Changing a minibinder against a peptidyl-prolyl isomerase

The target is a peptidyl-prolyl cis-trans isomerase from a candidate division Zixibacteria bacterium.

Target sequence: MKAAGNPIVIIKTNMGDITLEVFEKETPIHAKNFLDRVDKKLYDGTIFHRVVKGFVIQGGDPTGTGMGAPDEPKLADEVSPYSNIRPYISMARSSAGASASQFYINLKDNSFLDKQKFSPFAKVIGGMDVVDRIANVAVNNPQETRPIEPVTMIKVYRKK

Starting binder sequence: MESAEEVLAKAMKKLRNGEAFTEDDREAVMAFLLYDDGPVSRLVRRLYRKLYNNDDKRKRRKRR

All structures and effects on binding described here are computed predictions, plausible perhaps, but not measured.

What happens with A31→V and L34→Y, in the binder's second helix? A31 only grazes the target, while L34 nestles among target F55, Y104, L113 and F118. Predicted binding is weaker, and the mutant cannot be placed reliably. Tyrosine may be too large and polar for this mostly hydrophobic pocket, though valine could also contribute.

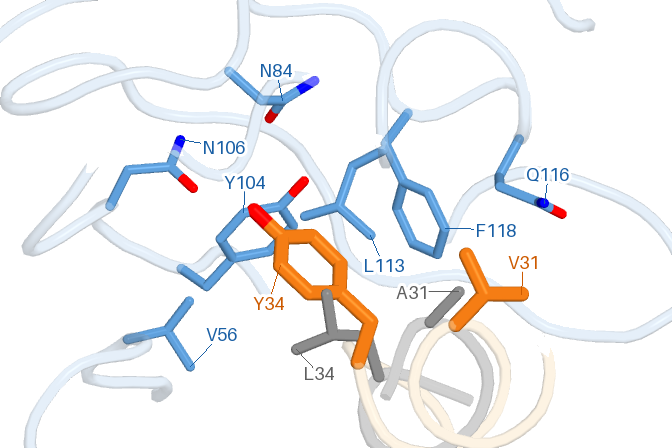
L34→Y and A31→V are overlaid on the earlier pose near target Y104, L113 and F118, with old side chains gray, new ones orange and target residues blue. Only one of the repeated predictions is pictured each time, with dashes for its possible hydrogen bonds; only those that persist from model to model count as bonds in the text.

How do E27→L and Y35→M fare? Binder E27, in the second helix, rests on target F112, while Y35, in the following loop, lies against target R93, S94 and F118 and hydrogen-bonds to R93. Predicted affinity falls, leaving the binding mode uncertain. One possible cause is that methionine lacks tyrosine's flat ring and hydroxyl.

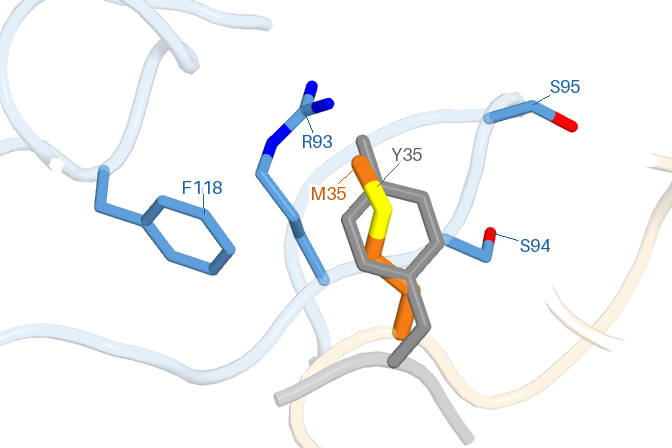
Y35→M is shown beside target R93, S94 and F118.

What about M30→Q and D36→T? M30, in the binder's second helix, touches target F55 and F112, and loop residue D36 has a salt bridge to target K74 and a backbone hydrogen bond with target R93. The mutant ranks about the same and is set aside. Glutamine keeps only F55 and threonine only the backbone bond, suggesting that the salt bridge is dispensable.

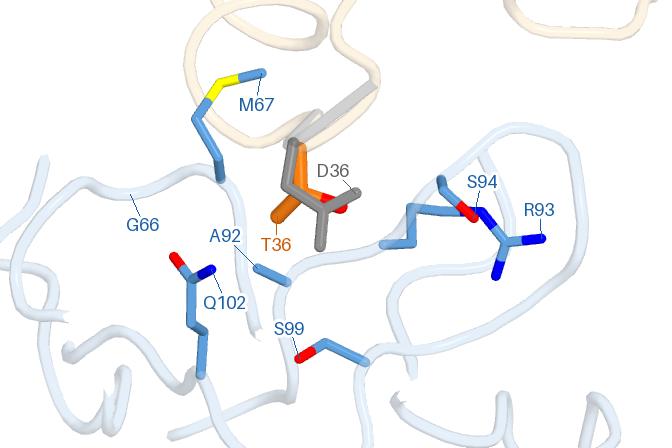
D36→T appears among target M67, R93 and Q102.

And if D36→T comes with G38→P? D36 holds target K74 and R93, while G38, at the start of the binder's third helix, just brushes target M67. Predicted binding is stronger, making this the running best. Proline settles against M67, and threonine adds a hydrogen bond to the R93 backbone. Proline may also stiffen the helix start, but neither change is tested alone.

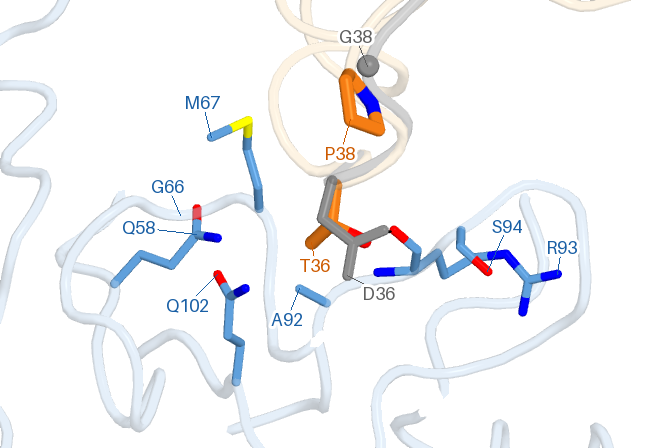
D36→T and G38→P are drawn with target M67, R93 and Q102.

Where do A31→N and L33→Y lead? In the running best, A31 touches target Q116, and L33, also in the second helix, leans on target R50 and F55 while its backbone hydrogen-bonds to R50. Predicted affinity falls sharply, with no dependable placement. Asparagine's poor fit to helices and tyrosine's bulk are both plausible causes.

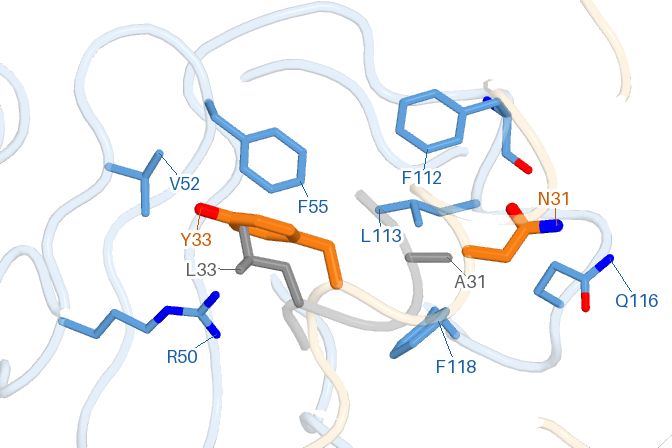
L33→Y and A31→N are shown near target R50, F55 and Q116.

What comes of L34→I with R45→Y? Binder L34 fills the hydrophobic pocket, and R45, in the third helix, touches target Q143 while sitting near the like charge of target R50. The mutant ranks lower, and its contacts are uncertain. Isoleucine branches closer to the backbone than leucine and may fit the pocket poorly, although the tyrosine could be responsible too.

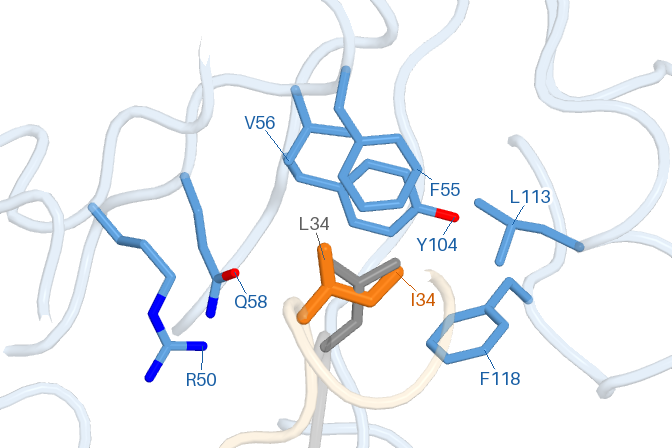
L34→I is surrounded by target F55, Y104, L113 and F118.

How does the binder's loop take Y35→L and D37→R? Y35 covers target R93, S94 and F118, while D37 touches target S94 and hydrogen-bonds to the side chain and backbone of target S95. Predicted binding is much weaker, and no trustworthy arrangement emerges. Arginine's side chain cannot accept hydrogen bonds as aspartate's does, and leucine has no ring, so the loop may lose both holds.

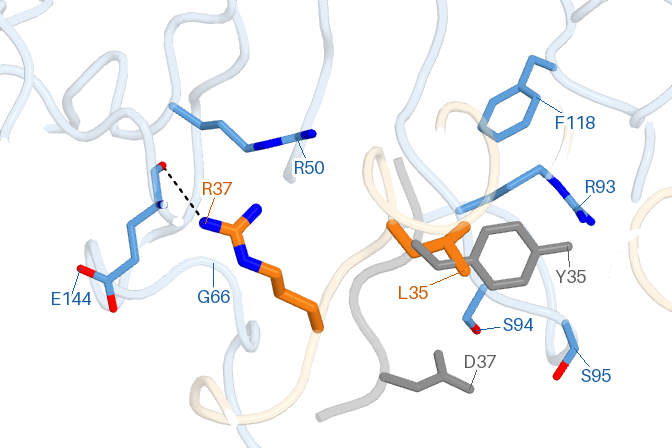
D37→R and Y35→L appear with target R93, S94, S95 and F118.

What follows from M30→L and R45→T? Binder M30 lies on target F55 and F112, and binder R45 meets target Q143 near target R50. Predicted affinity is essentially unchanged, so the running best stays. Leucine keeps both aromatic partners, and threonine keeps Q143. Removing the positive charge near R50 brings no evident gain in this pairing.

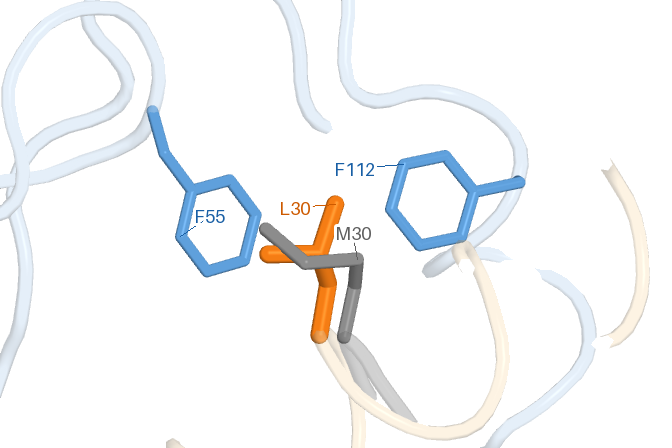
M30→L is drawn beside target F55 and F112.

How about E27→I with M30→W? Both binder residues touch target F112, and M30 also reaches target F55. This mutant ranks lower and has no reliable position on the target. Since glutamine and leucine appear tolerated at position 30, tryptophan may simply be too big, though losing the glutamate could matter as well.

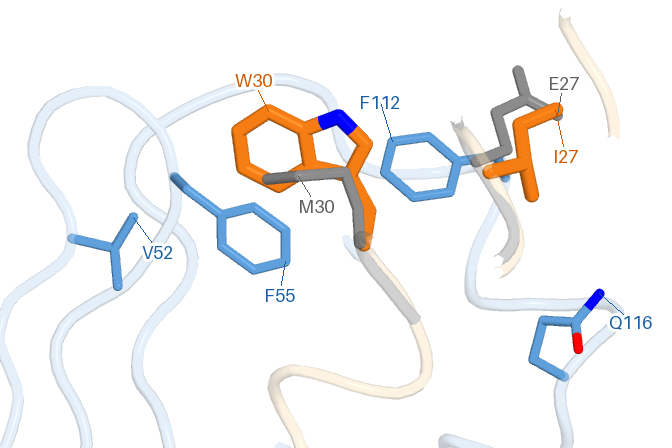
M30→W and E27→I are shown with target F55 and F112.

What if L33→Y is paired with T36→L? Binder L33 contacts target R50 and F55, and binder T36 hydrogen-bonds to the backbone of target R93. Predicted binding is weaker, with the new contacts unresolved. Leucine has no hydroxyl to offer that backbone, and tyrosine may crowd the space around R50.

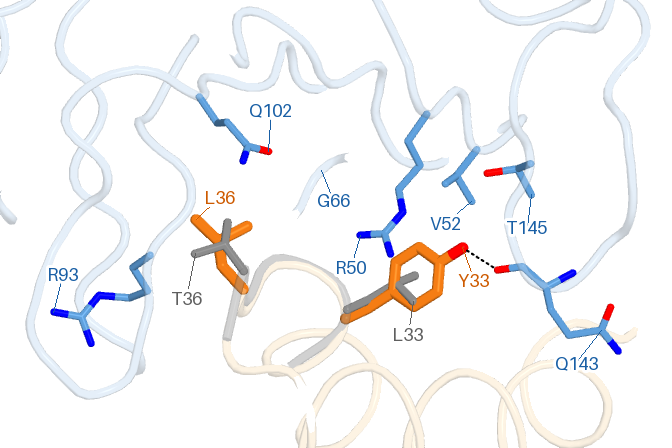
T36→L and L33→Y appear near target R50, V52, R93 and Q102.

What do L33→M and L34→F do? These neighboring binder leucines share target F55, with L33 beside target R50 and L34 in the pocket. Predicted affinity falls steeply, and the modelled complex is uncertain. Both replacements are hydrophobic, which suggests that shape matters here as well as greasiness.

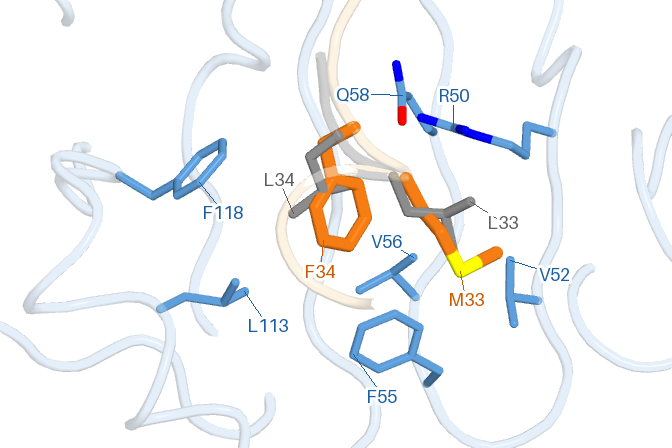
L34→F and L33→M are drawn among target R50, F55, L113 and F118.

Where do S3→T and R49→A leave the design? S3, near the binder's amino terminus, has no lasting target contact, and R49, in the third helix, touches target Q143. The mutant ranks higher, and both changes carry forward. T3 still has no steady partner, while A49 meets target P142 as well as Q143. A short side chain may let the helix sit more snugly against this target loop.

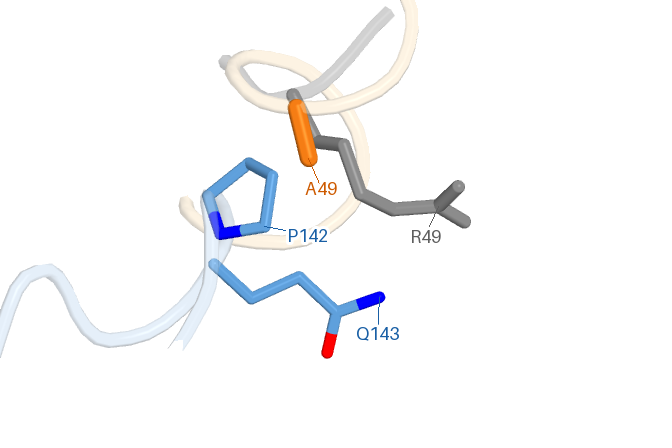
R49→A is shown next to target P142 and Q143.

What is the effect of L34→M and Y48→W? Binder L34 occupies its pocket, here also touching target V56, and Y48, in the third helix, rests on target V52. Predicted binding is far weaker, without a credible placement. Flexible methionine may fill the pocket less well than leucine, or tryptophan may be too bulky beside V52.

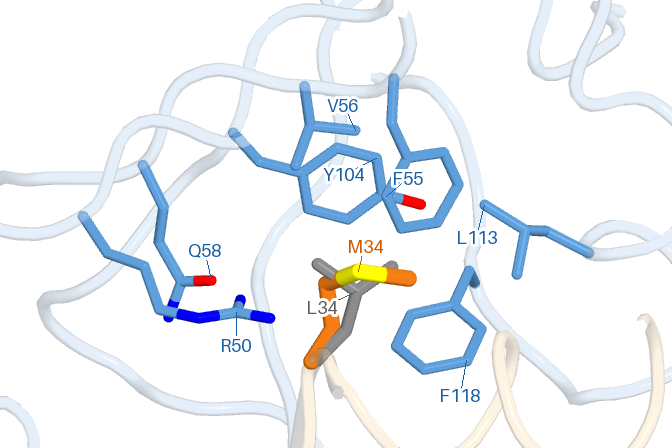
L34→M appears among target F55, V56, Y104 and L113.

How do A31→M, V44→A and R45→G work out together? Binder A31 skims target F112, L113, Q116 and F118. In the third helix, V44 has no steady partner, and R45 touches target Q143 near target R50. Predicted affinity rises, and this becomes the running best. M31 now lies against L113, Q116 and F118, A44 remains unengaged, and G45 only brushes target P142 and Q143. Methionine plausibly fills space that alanine leaves empty, but its share cannot be separated from the others.

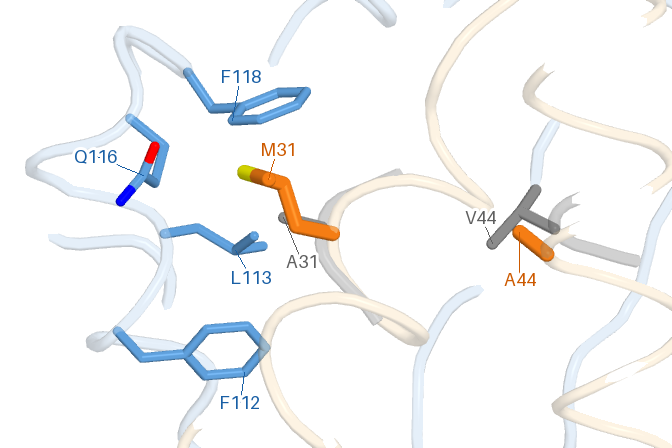
A31→M and V44→A are shown with target F112, L113, Q116 and F118.

What results from Y35→Q and Y48→L? Binder Y35 lies along target R93, S94 and F118, and binder Y48 on target V52. The mutant ranks far lower. Both new side chains make only glancing contact, although binder T36 now presses against R93. The aromatic rings probably supply broad surfaces that these smaller residues cannot match.

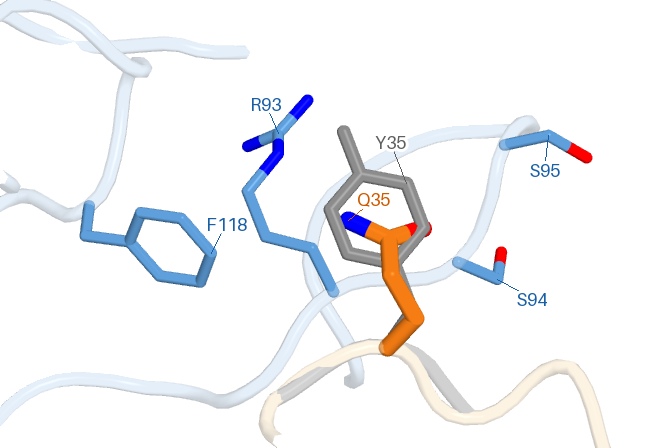
Y35→Q is drawn beside target R93, S94 and F118.

What about F32→Y in the second helix and S41→N in the third? Binder F32 has no consistent target contact, and binder S41 scarcely reaches target R50. Predicted binding is stronger, so both changes join the running best. Y32 still lacks a steady partner, whereas N41 hydrogen-bonds to R50. Asparagine's longer reach and amide oxygen may explain the gain, though an indirect effect of tyrosine remains possible.

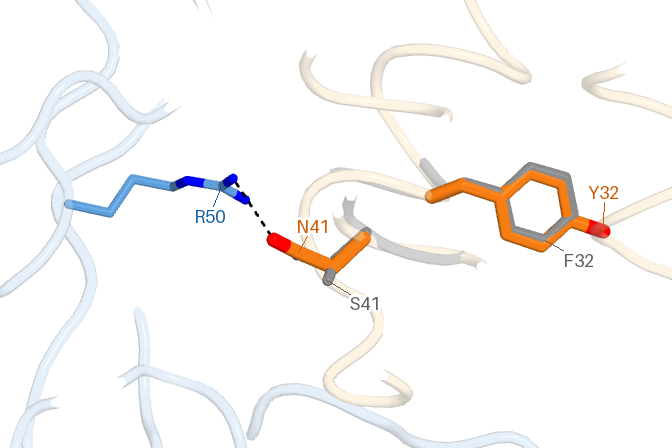
S41→N and F32→Y appear with target R50.

How does the binder respond to A4→P, M30→L and Y48→F? A4, in its first helix, makes no regular contact, M30 touches target F55 and F112, and Y48 touches target V52. Predicted affinity holds about level, and the changes are not kept. L30 and F48 retain those partners, and P4 grazes target S95. The hydroxyl of Y48 therefore seems unnecessary.

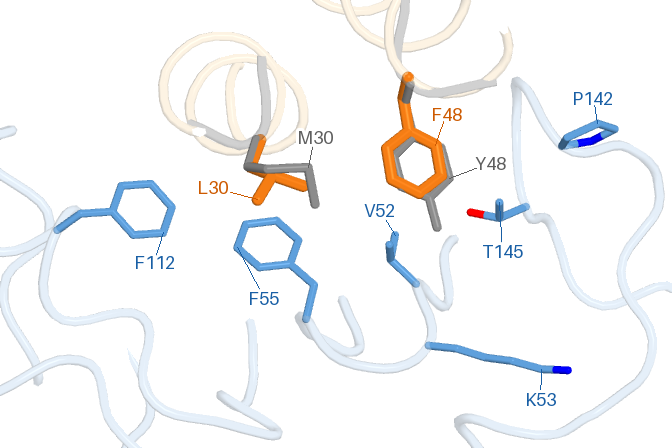
M30→L and Y48→F are shown near target V52, F55 and F112.

What happens with L33→K and T36→I? Binder L33 leans on target R50 and F55, and binder T36 bonds to the backbone of target R93. The mutant ranks lower. Lysine keeps the backbone bond to R50 and touches target V52, but leaves F55 and brings a positive charge near R50. Isoleucine keeps its own backbone bond and meets target S94 and Q102, but loses threonine's additional bond. Repulsion and lost interactions may outweigh the new contacts.

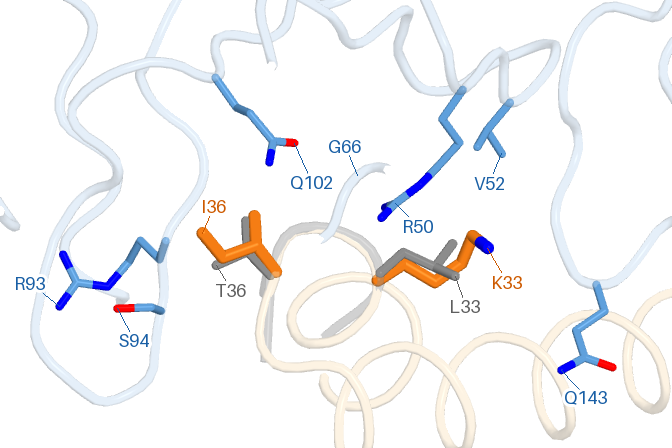
T36→I and L33→K are drawn with target R50, V52, R93 and Q102.

Where do L33→E, D37→L and N41→E take the binder? L33 contacts target R50 and F55, D37 hydrogen-bonds to target S95, and N41 to R50. Predicted binding is much weaker, and the placement is unreliable. Glutamates could attract R50, but any such benefit is presumably outweighed by losing hydrophobic contact at position 33 or polar bonds at 37.

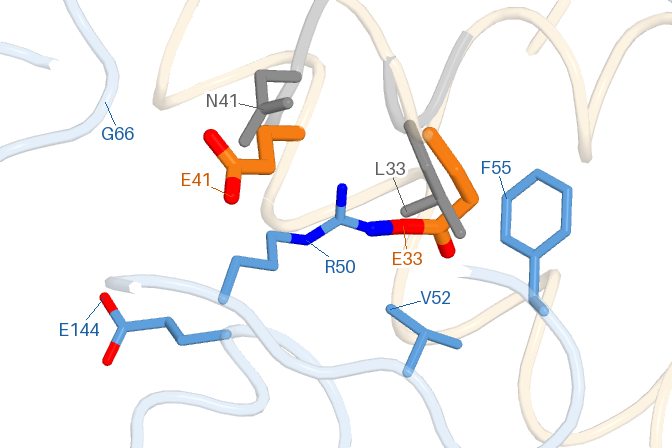
L33→E and N41→E appear near target R50, V52 and F55.

The best design overall carries S3→T, A31→M, F32→Y, D36→T, G38→P, S41→N, V44→A, R45→G and R49→A. It ranks far higher than the start, and its interface is predicted with confidence.

Final binder sequence: METAEEVLAKAMKKLRNGEAFTEDDREAVMMYLLYTDPPVNRLAGRLYAKLYNNDDKRKRRKRR

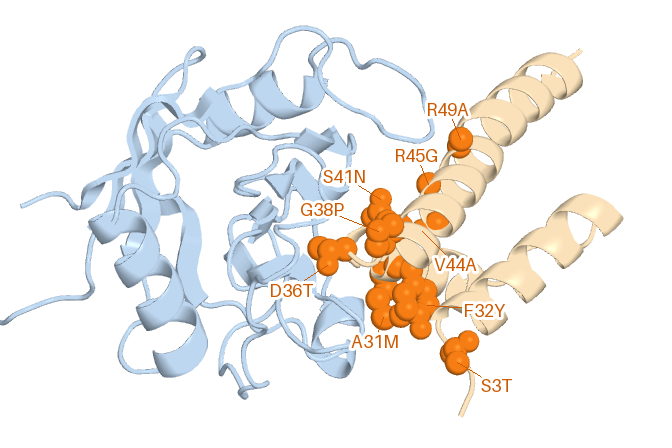
The whole final complex shows the target in pale blue and the binder in pale orange, with side chains that differ from the start as orange spheres.

Against this target, the predictions favor a hydrophobic face on the binder's second helix, although changes made in groups leave each preference an inference. Leucine at 34 suits the pocket of target F55, Y104, L113 and F118, leucine at 33 lies against target R50 and F55, and methionine at 31 reaches target L113, Q116 and F118. Position 30 accepts several medium-sized side chains.

In the binder's loop, they favor tyrosine at 35, threonine at 36 for the backbone of target R93, and aspartate at 37 for target S95. Along the third helix, they favor proline at 38 against target M67, asparagine at 41 for target R50, tyrosine or phenylalanine at 48 on target V52, and a small residue at 49 beside target P142 and Q143.

The changes to avoid are those that accompany weaker predicted binding: replacing binder L33 or L34, even with other hydrophobic residues, putting a charge at 33, giving up the ring at 35 or the aspartate at 37, making 27 or 36 hydrophobic, and placing tryptophan at 30 or 48.